# Shaping a minibinder for a RimI-like acetylase

The surface this binder covers is a target helix bearing arginines, small residues and a methionine, together with a glycine-rich turn and nearby strands and loops. It belongs to the ribosomal protein S18 acetylase RimI-like enzyme of an unclassified Methylobacterium.

Target sequence: MTTNTASIRRARLADAADLSAVFDAAWREAYQGVIPGLALERFLARRGPATWRAMIGGGRGLAVVAFGDRLAGYAAYGRARDRTMRADGEIDELYIAPEFQGLGLGTRLFRAVRNDLIDRGLTRIGVWALADNARACAFYEGLGGVAGPDSVERVSGIGLPKVGYLFT

The starting minibinder has 76 residues and meets this surface with its first two helices and the loop between them.

Starting sequence: MAEEFEEVLEFLKRKAEDKEQLKKMLGILIEELLEFPESVDEARVVIRFVKENLPEDDPTAKEAIKKLEEYIKRHS

Backbone model:
């Protein structure tokens, strides 16, 4: 009997390899066939465990959701840095590994991260989603996000349109 | 490759909330580079990045550059 208990916590340095694996799986599932395969693989390769350790050790806001003894997903968040969003706080990545989707973990992670941002006084929260990721867009719209500004995400030199969602 | 590594550094710059957080991220990355003899090209990229993105008189930047230059001398 596997446990179905999920928990949300801050990322630790020891999570870096598992985070890299969750990132790889989630991005391949979401964007394979949306961007050229070589561009995707180059993008994934630059975000290996060392990059994750640098972000964690540097104090970047990173939360993980553990399901049983496995990492199921993560969110990257913090003070907003992109003036286009016109927000105080930002969730710039939120991903659930494919095998853990459909369990409500994304919603739980979003809410936990939003509460942490609110506790820090960052109450106007922006989220970026790639425009072509219909599932992500529907997810944030279903949570009550209001579509706002458009922008472009650069992935290995390729510009991908993205949409900002605002939560107030 | 050095070009791909430069993209990692630019990514960390975008993710850092401020220059103090960026310096902490760079410190972690630099310490890992120094552990391996085959990182000379990456070390040169980091030196250039530090010079372009941190104040010239920043003590952390000066110490980082010194460590990386000594590393390059030993492994070149």
């Amino acid at each position: 009997m596997t446990t179905n208990t999920a928990s949300i916590r801050r990322a630790r340095l020891a999570d870096a390899a598992d985070l890299s694996a969750v990132f790889d799986a989630a991005w391949r599932e979401a964007y394979q066939g949306v961007i050229p395969g070589l561009a995707l693989e180059r993008f994934l390769a630059r975000r290996g465990p060392a990059t994750w350790r640098a972000m964690i050790g540097g104090g970047r806001g990173l939360a993980v959701v553990a399901f049983g003894d496995r990492l199921a997903g993560y969110a990257a968040y913090g003070r907003a840095r992109d003036r286009t969003m016109r927000a105080d706080g930002e969730i710039d990545e939120l991903y659930i590994a494919p095998e853990f989707q459909g369990l409500g973990l994304g919603t739980r992670l979003f809410r936990a991260v939003r509460n942490d941002l609110i506790d820090r006084g960052l109450t106007r929260i922006g989220v970026w989603a790639l425009a072509d990721n219909a599932r992500a867009c529907a997810f944030y719209e279903g949570l009550g996000g209001v579509a706002g500004p458009d922008s472009v995400e650069r992935v290995s030199g390729i510009g991908l349109p993205k949409v900002g969602y605002l939560f107030t | 490759m050095a070009e791909e590594f430069e993209e990692v550094l630019e990514f960390l710059k975008r993710k850092a909330e401020d220059k103090e957080q960026l310096k902490k991220m760079l410190g972690i990355l630099i310490e890992e580079l120094l552990e391996f003899p085959e990182s000379v090209d990456e070390a040169r990229v980091v030196i250039r990045f530090v010079k372009e993105n941190l104040p010239e008189d920043d003590p952390t930047a000066k110490e980082a550059i010194k460590k990386l230059e000594e590393y390059i001398k030993r492994h070149s």

Every structure and binding change here comes from computation, and none has been observed experimentally. Each candidate is made from the best design so far, called the baseline, and compared with it. Mutations are always in the binder.

## The first helix and the connecting loop

Binder R14 hydrogen-bonds through its backbone to target R81, which binder A16 only grazes. Does R14->Q/A16->L strengthen binding?

Prediction: No, binding gets far weaker. The model finds no reliable placement for the binder. Leucine may crowd the loop, but the two mutations cannot be judged separately.

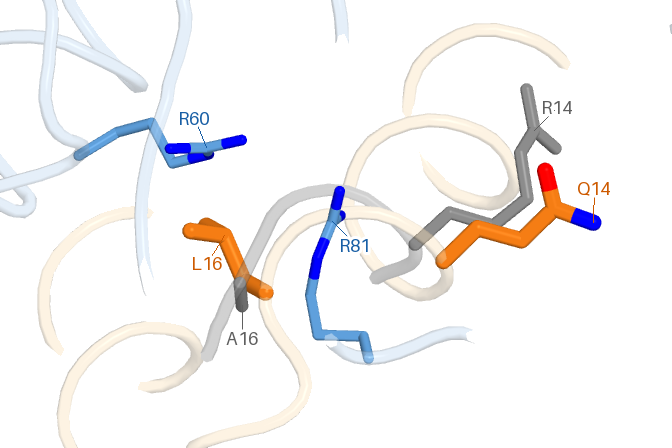
R14->Q/A16->L overlaid on the baseline pose near target R60 and R81, with old side chains gray, new ones orange and target residues blue. In every panel, a dashed line is a polar contact in that particular model; the text counts only contacts that most of the models share.

Binder E17 hydrogen-bonds to the backbone of target R79 and forms a salt bridge with target R120, while binder K24 rests on target G58. Is binding increased, decreased or unchanged by E17->S/K24->W?

Prediction: Greatly decreased. No dependable pose emerges. Losing an acid among arginines could be responsible, as could a large ring against the glycine turn.

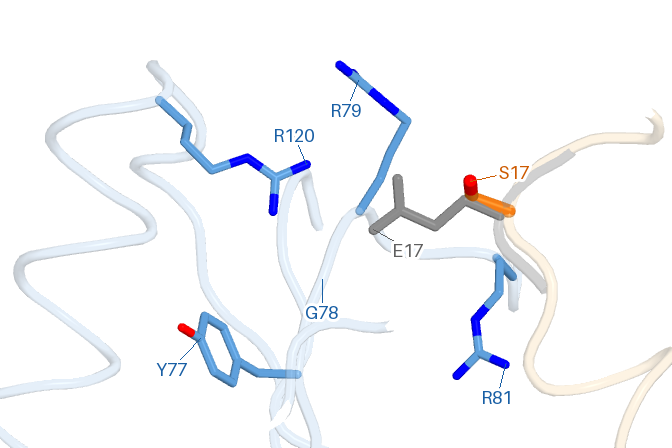
E17->S overlaid on the baseline pose near target R79, R81 and R120.

Binder E7 lies against target R46 and pairs with its charge, and binder E17 engages target R79 and R120. Would E7->K/E17->H tighten or loosen the grip?

Prediction: Loosen it greatly. The binder's position becomes uncertain. Both salt-bridging acids are gone and a lysine is added, which probably suits this positive surface poorly.

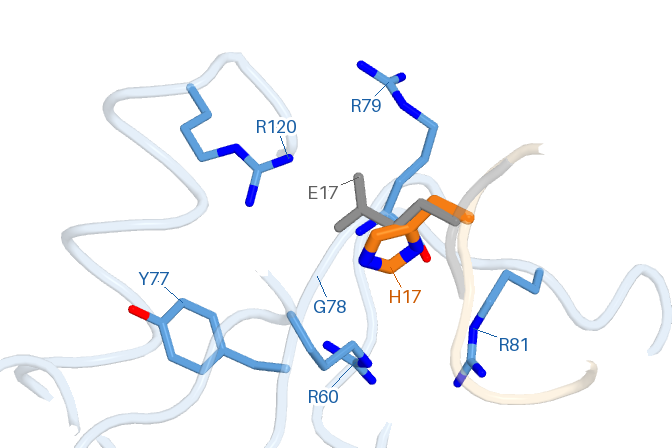
E17->H overlaid on the baseline pose near target R60, R79 and R120.

Binder F11 packs against target R47, T51 and M55. Does F11->E strengthen binding?

Prediction: No, it becomes much weaker, with no trustworthy pose. Although arginines are close by, this spot appears to need nonpolar bulk. A glutamate would cover less of the methionine and be costly to shield from water.

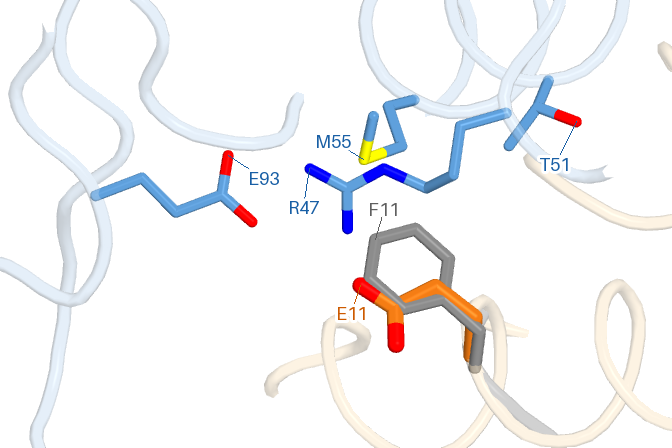
F11->E overlaid on the baseline pose near target R47, T51, M55 and E93.

## Along the target helix and beside M55

Binder I28, in the second helix, touches target R53, A54 and G57. Binder P59, in the fourth, has no lasting contact with the target. Does binding increase, decrease or hold with I28->V/P59->E?

Prediction: It increases, and this candidate becomes the baseline. V28 lies on target A54 and G57, while binder E59 stays clear of the interface. Valine may sit more comfortably on these small residues, or replacing proline may steady the binder's helix. Neither mutation is tested alone.

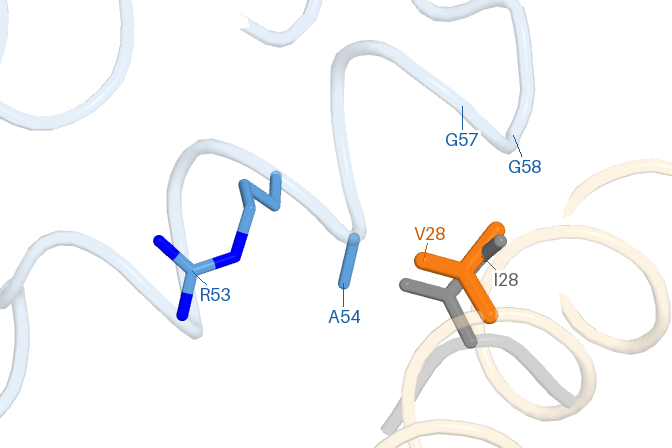
I28->V beside target R53, A54, G57 and G58.

Binder K15, in the first helix, packs on target M55, bonds through its backbone to target R60 and forms salt bridges with target D92 and E93. It also sits near the like charge of target R81. Would K15->Y tighten or loosen the grip?

Prediction: Tighten it greatly, so Y15 joins the baseline. It packs against target M55 and R60, and its backbone bonds to target R81. Binder E17 gives up target R120 and settles against R60, while binder Q21 and M25 gain packing on target G58. Broad ring packing and relief from repulsion seem to outweigh the lost salt bridges.

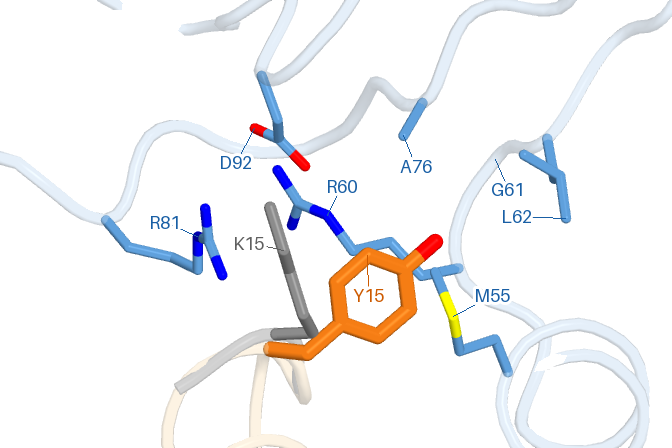
K15->Y among target M55, R60, A76, R81 and D92.

## The interface edges and beyond

Binder L54 lies in a loop with no persistent target contact. Does L54->F strengthen binding?

Prediction: No, binding stays about the same, and leucine is kept. Phenylalanine also stays away from the target, so its extra surface presumably adds nothing to the interface.

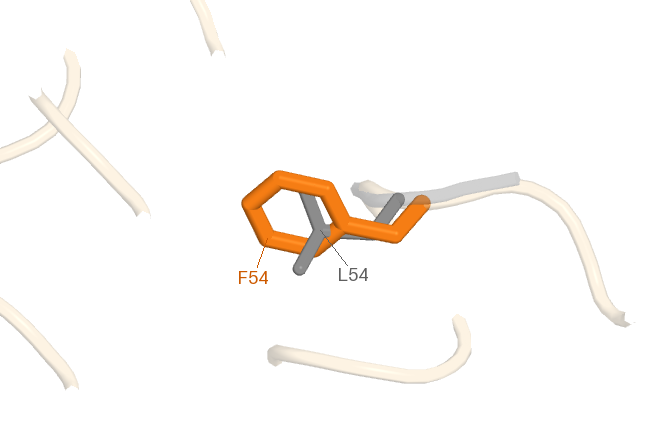
L54->F, with no target residue near enough to show.

Binder Q21 rests on target G58 and R60, and binder E32 packs and forms a salt bridge with target R53. Is binding increased, decreased or unchanged by Q21->T/E32->W?

Prediction: Sharply decreased. The model cannot settle on a pose. Tryptophan cannot pair with the arginine's charge, and threonine may be too short to reach the turn, so either could contribute.

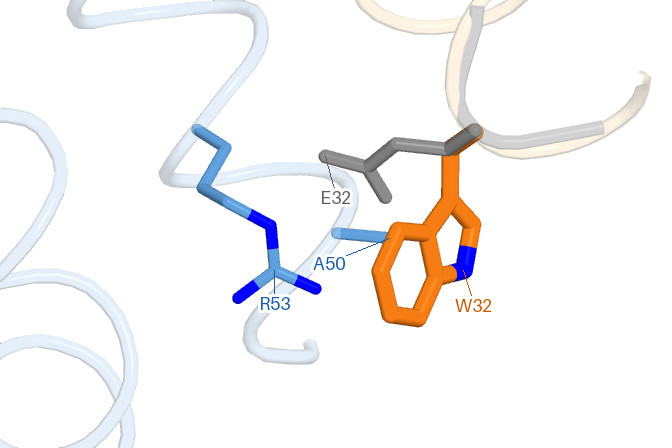
E32->W overlaid on the baseline pose near target A50 and R53.

Binder A16, in the connecting loop, just brushes target R81. Would A16->F tighten or loosen the grip?

Prediction: Loosen it. The ring does reach target M55, G58 and R60. However, binder M25 loses target G58, and binder V28 and L29 lose target A54, although V28 picks up G57. The added bulk seems to push the second helix out of place, so new contacts come at the expense of existing ones.

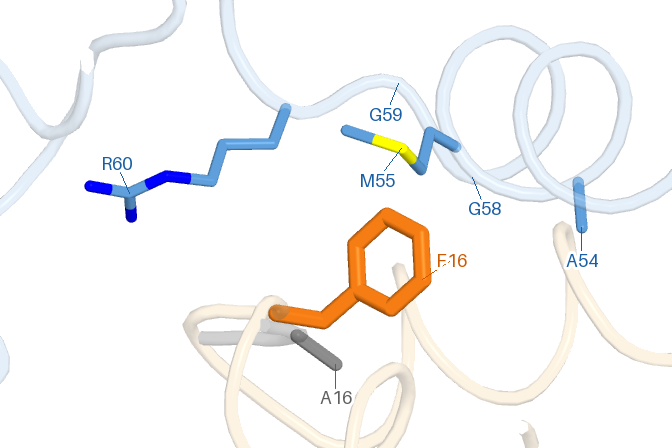
A16->F beside target M55, G58 and R60.

With binder A16 again skimming target R81 and binder E32 paired with target R53, does A16->G/E32->I strengthen binding?

Prediction: No, binding falls steeply, and no clear pose remains. Glycine may make the loop too flexible, and isoleucine removes a salt bridge. Their shares of the loss are unknown.

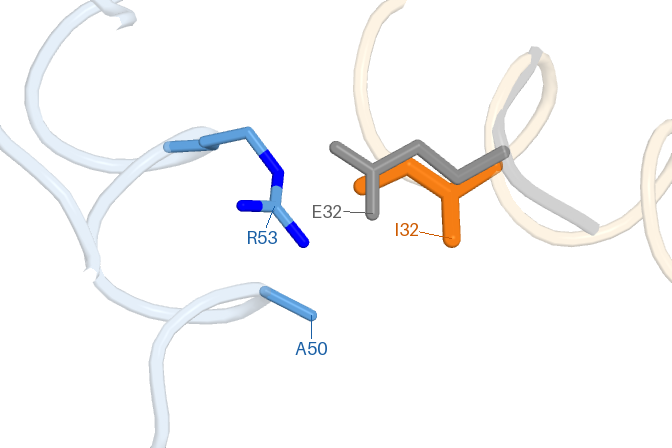
E32->I overlaid on the baseline pose near target A50 and R53.

## The site between target M55 and R81

Binder Y15 packs against target M55 and R60 and bonds through its backbone to R81, while binder E32 pairs with target R53. Does binding increase, decrease or hold with Y15->F/E32->M?

Prediction: It decreases. F15 keeps the tyrosine's contacts and adds target A76. M32 packs on target A50 and R53 without a salt bridge, and binder L29 leaves target A54. The lost charge pair is a plausible cause, though the missing hydroxyl may also matter.

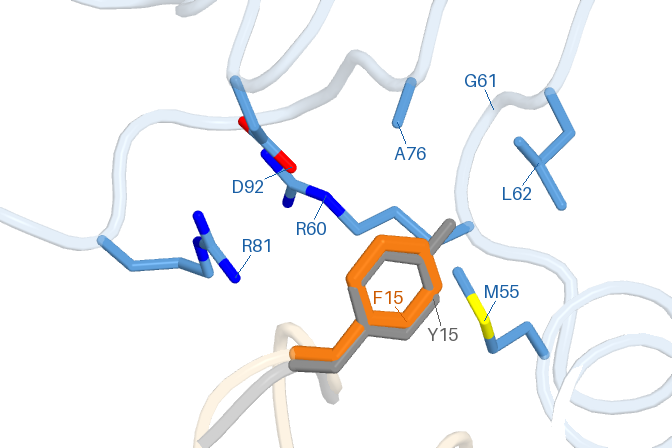
Y15->F among target M55, R60, A76 and R81.

Binder Y15 and Q21 both lean on target R60, with Y15 also on M55 and Q21 on G58. Would Y15->F/Q21->E tighten or loosen the grip?

Prediction: Loosen it greatly. F15 again reaches target A76, and E21 keeps the glutamine's packing while bonding to the backbone of target R60. Binder E17 trades packing on R60 for salt bridges with target R79 and R120, and binder L29 again leaves target A54. These contacts do not readily explain so large a loss.

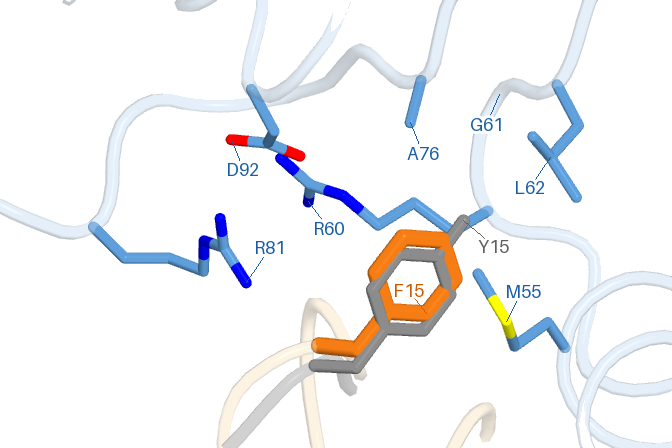
Y15->F near target M55, R60, A76 and D92.

Binder Y15 covers target M55 and R60, and binder E32 offsets the charge of target R53. Does Y15->K/E32->R strengthen binding?

Prediction: No, it gets far weaker, and the pose is no longer reliable. Restoring lysine undoes the earlier gain. Yet the earlier baseline with K15 did hold a pose and differs only at position 32, suggesting that an arginine facing target R53 does additional harm through repulsion.

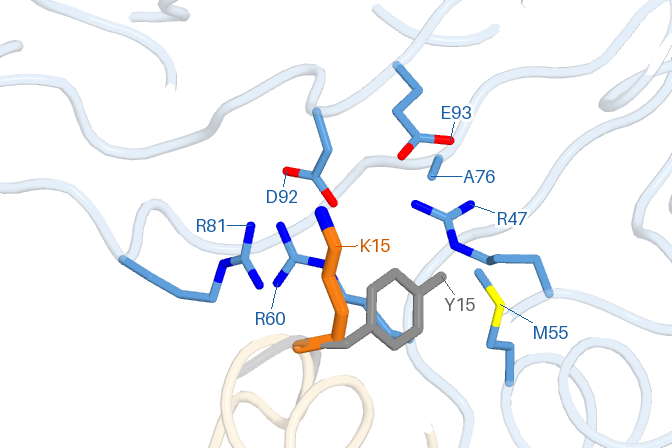
Y15->K overlaid on the baseline pose near target M55, R60, R81 and D92.

Binder Y15 lies on target M55 and R60, and its neighbour A16 hardly meets target R81. Is binding increased, decreased or unchanged by Y15->H/A16->N?

Prediction: Strongly decreased. No convincing placement is found. Histidine is smaller and more polar than tyrosine and may pack less well, but asparagine could also disturb the loop.

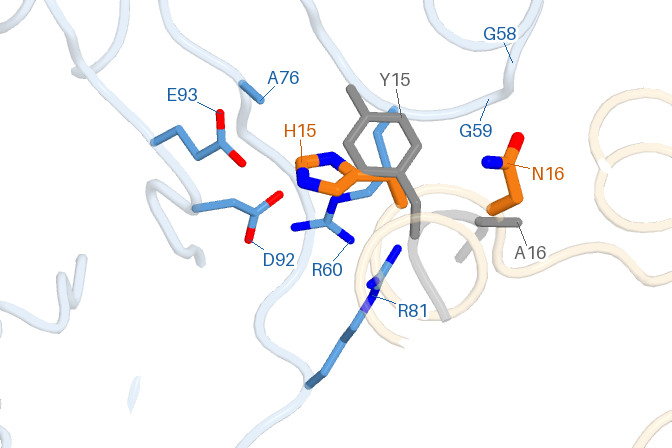
Y15->H/A16->N near target G58, R60, A76 and R81.

Binder V8 packs on target R46 and T51, and binder Y15 on target M55 and R60. Would V8->E/Y15->T tighten or loosen the grip?

Prediction: Loosen it by a wide margin. E8 hydrogen-bonds to target T51 but loses R46. T15 keeps target M55 and hydrogen-bonds to R60 instead of packing on it, while binder E17 loses its salt bridge to R60. The new hydrogen bonds appear to be a poor exchange for the lost packing.

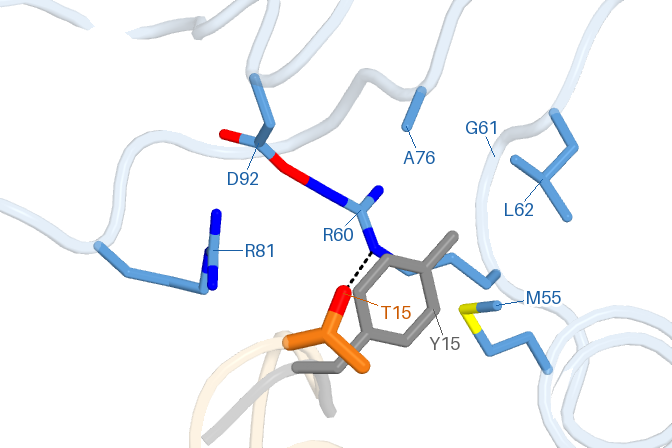
Y15->T among target M55, R60, A76 and R81.

## The arginines and the patch around target A54

Binder E7 forms a salt bridge with target R46. Binder E17 forms one with target R60, packs on R60 and R79, and bonds to the R79 backbone. Does E7->M/E17->G strengthen binding?

Prediction: No, binding gets weaker. M7 still packs on target R46, but G17 only grazes target R60 and R81. The loss of both charge pairs and the hydrogen bond is the likely reason, though neither mutation is isolated.

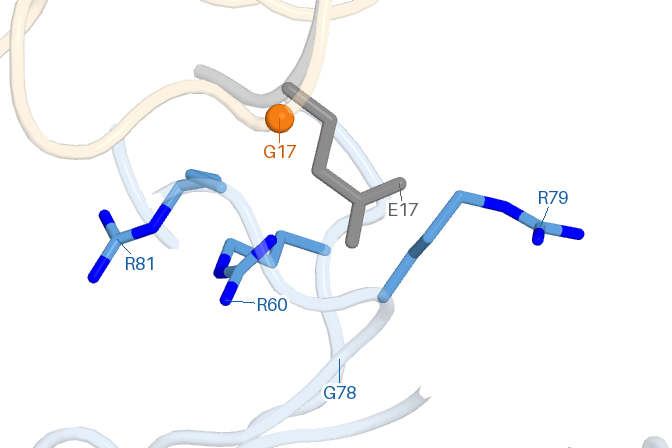
E17->G near target R60, G78, R79 and R81.

Binder L12 and L29 both rest on target A54. Does binding increase, decrease or hold with L12->F/L29->V?

Prediction: It is essentially unchanged, and the baseline stays. F12 extends to target T51 as binder V8 loses that contact, and V29 scarcely reaches target A54. Binder E17 gains target G78, and binder M25 regains target M55. The gains and losses may simply cancel.

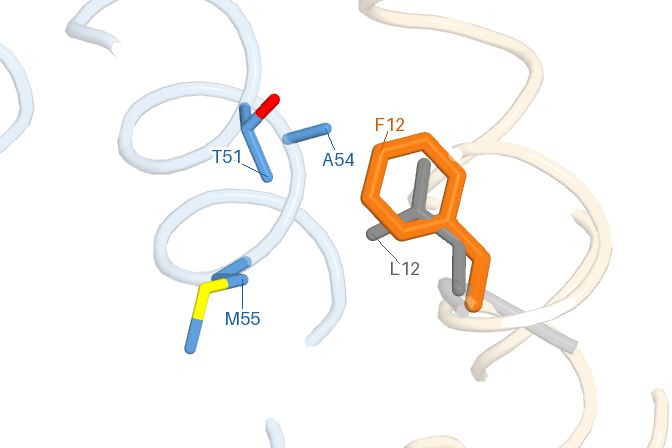
L12->F beside target T51, A54 and M55.

## What this target asks of a binder

The best design carries K15->Y/I28->V/P59->E. It is predicted to bind far better than the start, with a confidently modelled interface.

Final sequence: MAEEFEEVLEFLKRYAEDKEQLKKMLGVLIEELLEFPESVDEARVVIRFVKENLPEDDETAKEAIKKLEEYIKRHS

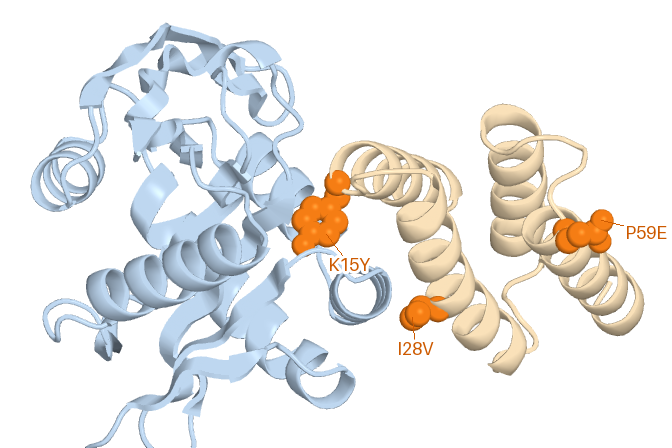
The final complex, with the target pale blue, the binder pale orange and side chains that differ from the start as orange spheres.

The predictions favor a nonpolar centre on the target helix. The clearest evidence is for binder F11 over target R47, T51 and M55, and binder Y15 against target M55 and R60. Tyrosine is the best residue seen at position 15, though phenylalanine, histidine and threonine appear only alongside other mutations. Binder V8, L12, M25, V28 and L29 complete the packing around target T51 and A54, with some apparent freedom in size at 12 and 29.

Around this centre, the predictions favor glutamates facing the target's arginines: binder E7 at R46, E17 at R60 and E32 at R53. Every candidate that replaces one fares worse, although each also carries a second mutation. They also favor keeping alanine at binder position 16 and, more tentatively, glutamine at 21 against the glycine turn.

The changes they disfavor are an acid at binder position 11, a bulky ring at 16, and positive charge at 15 or 32. On this surface, extra contacts are not expected to help when they displace the packing and charge pairs already in place.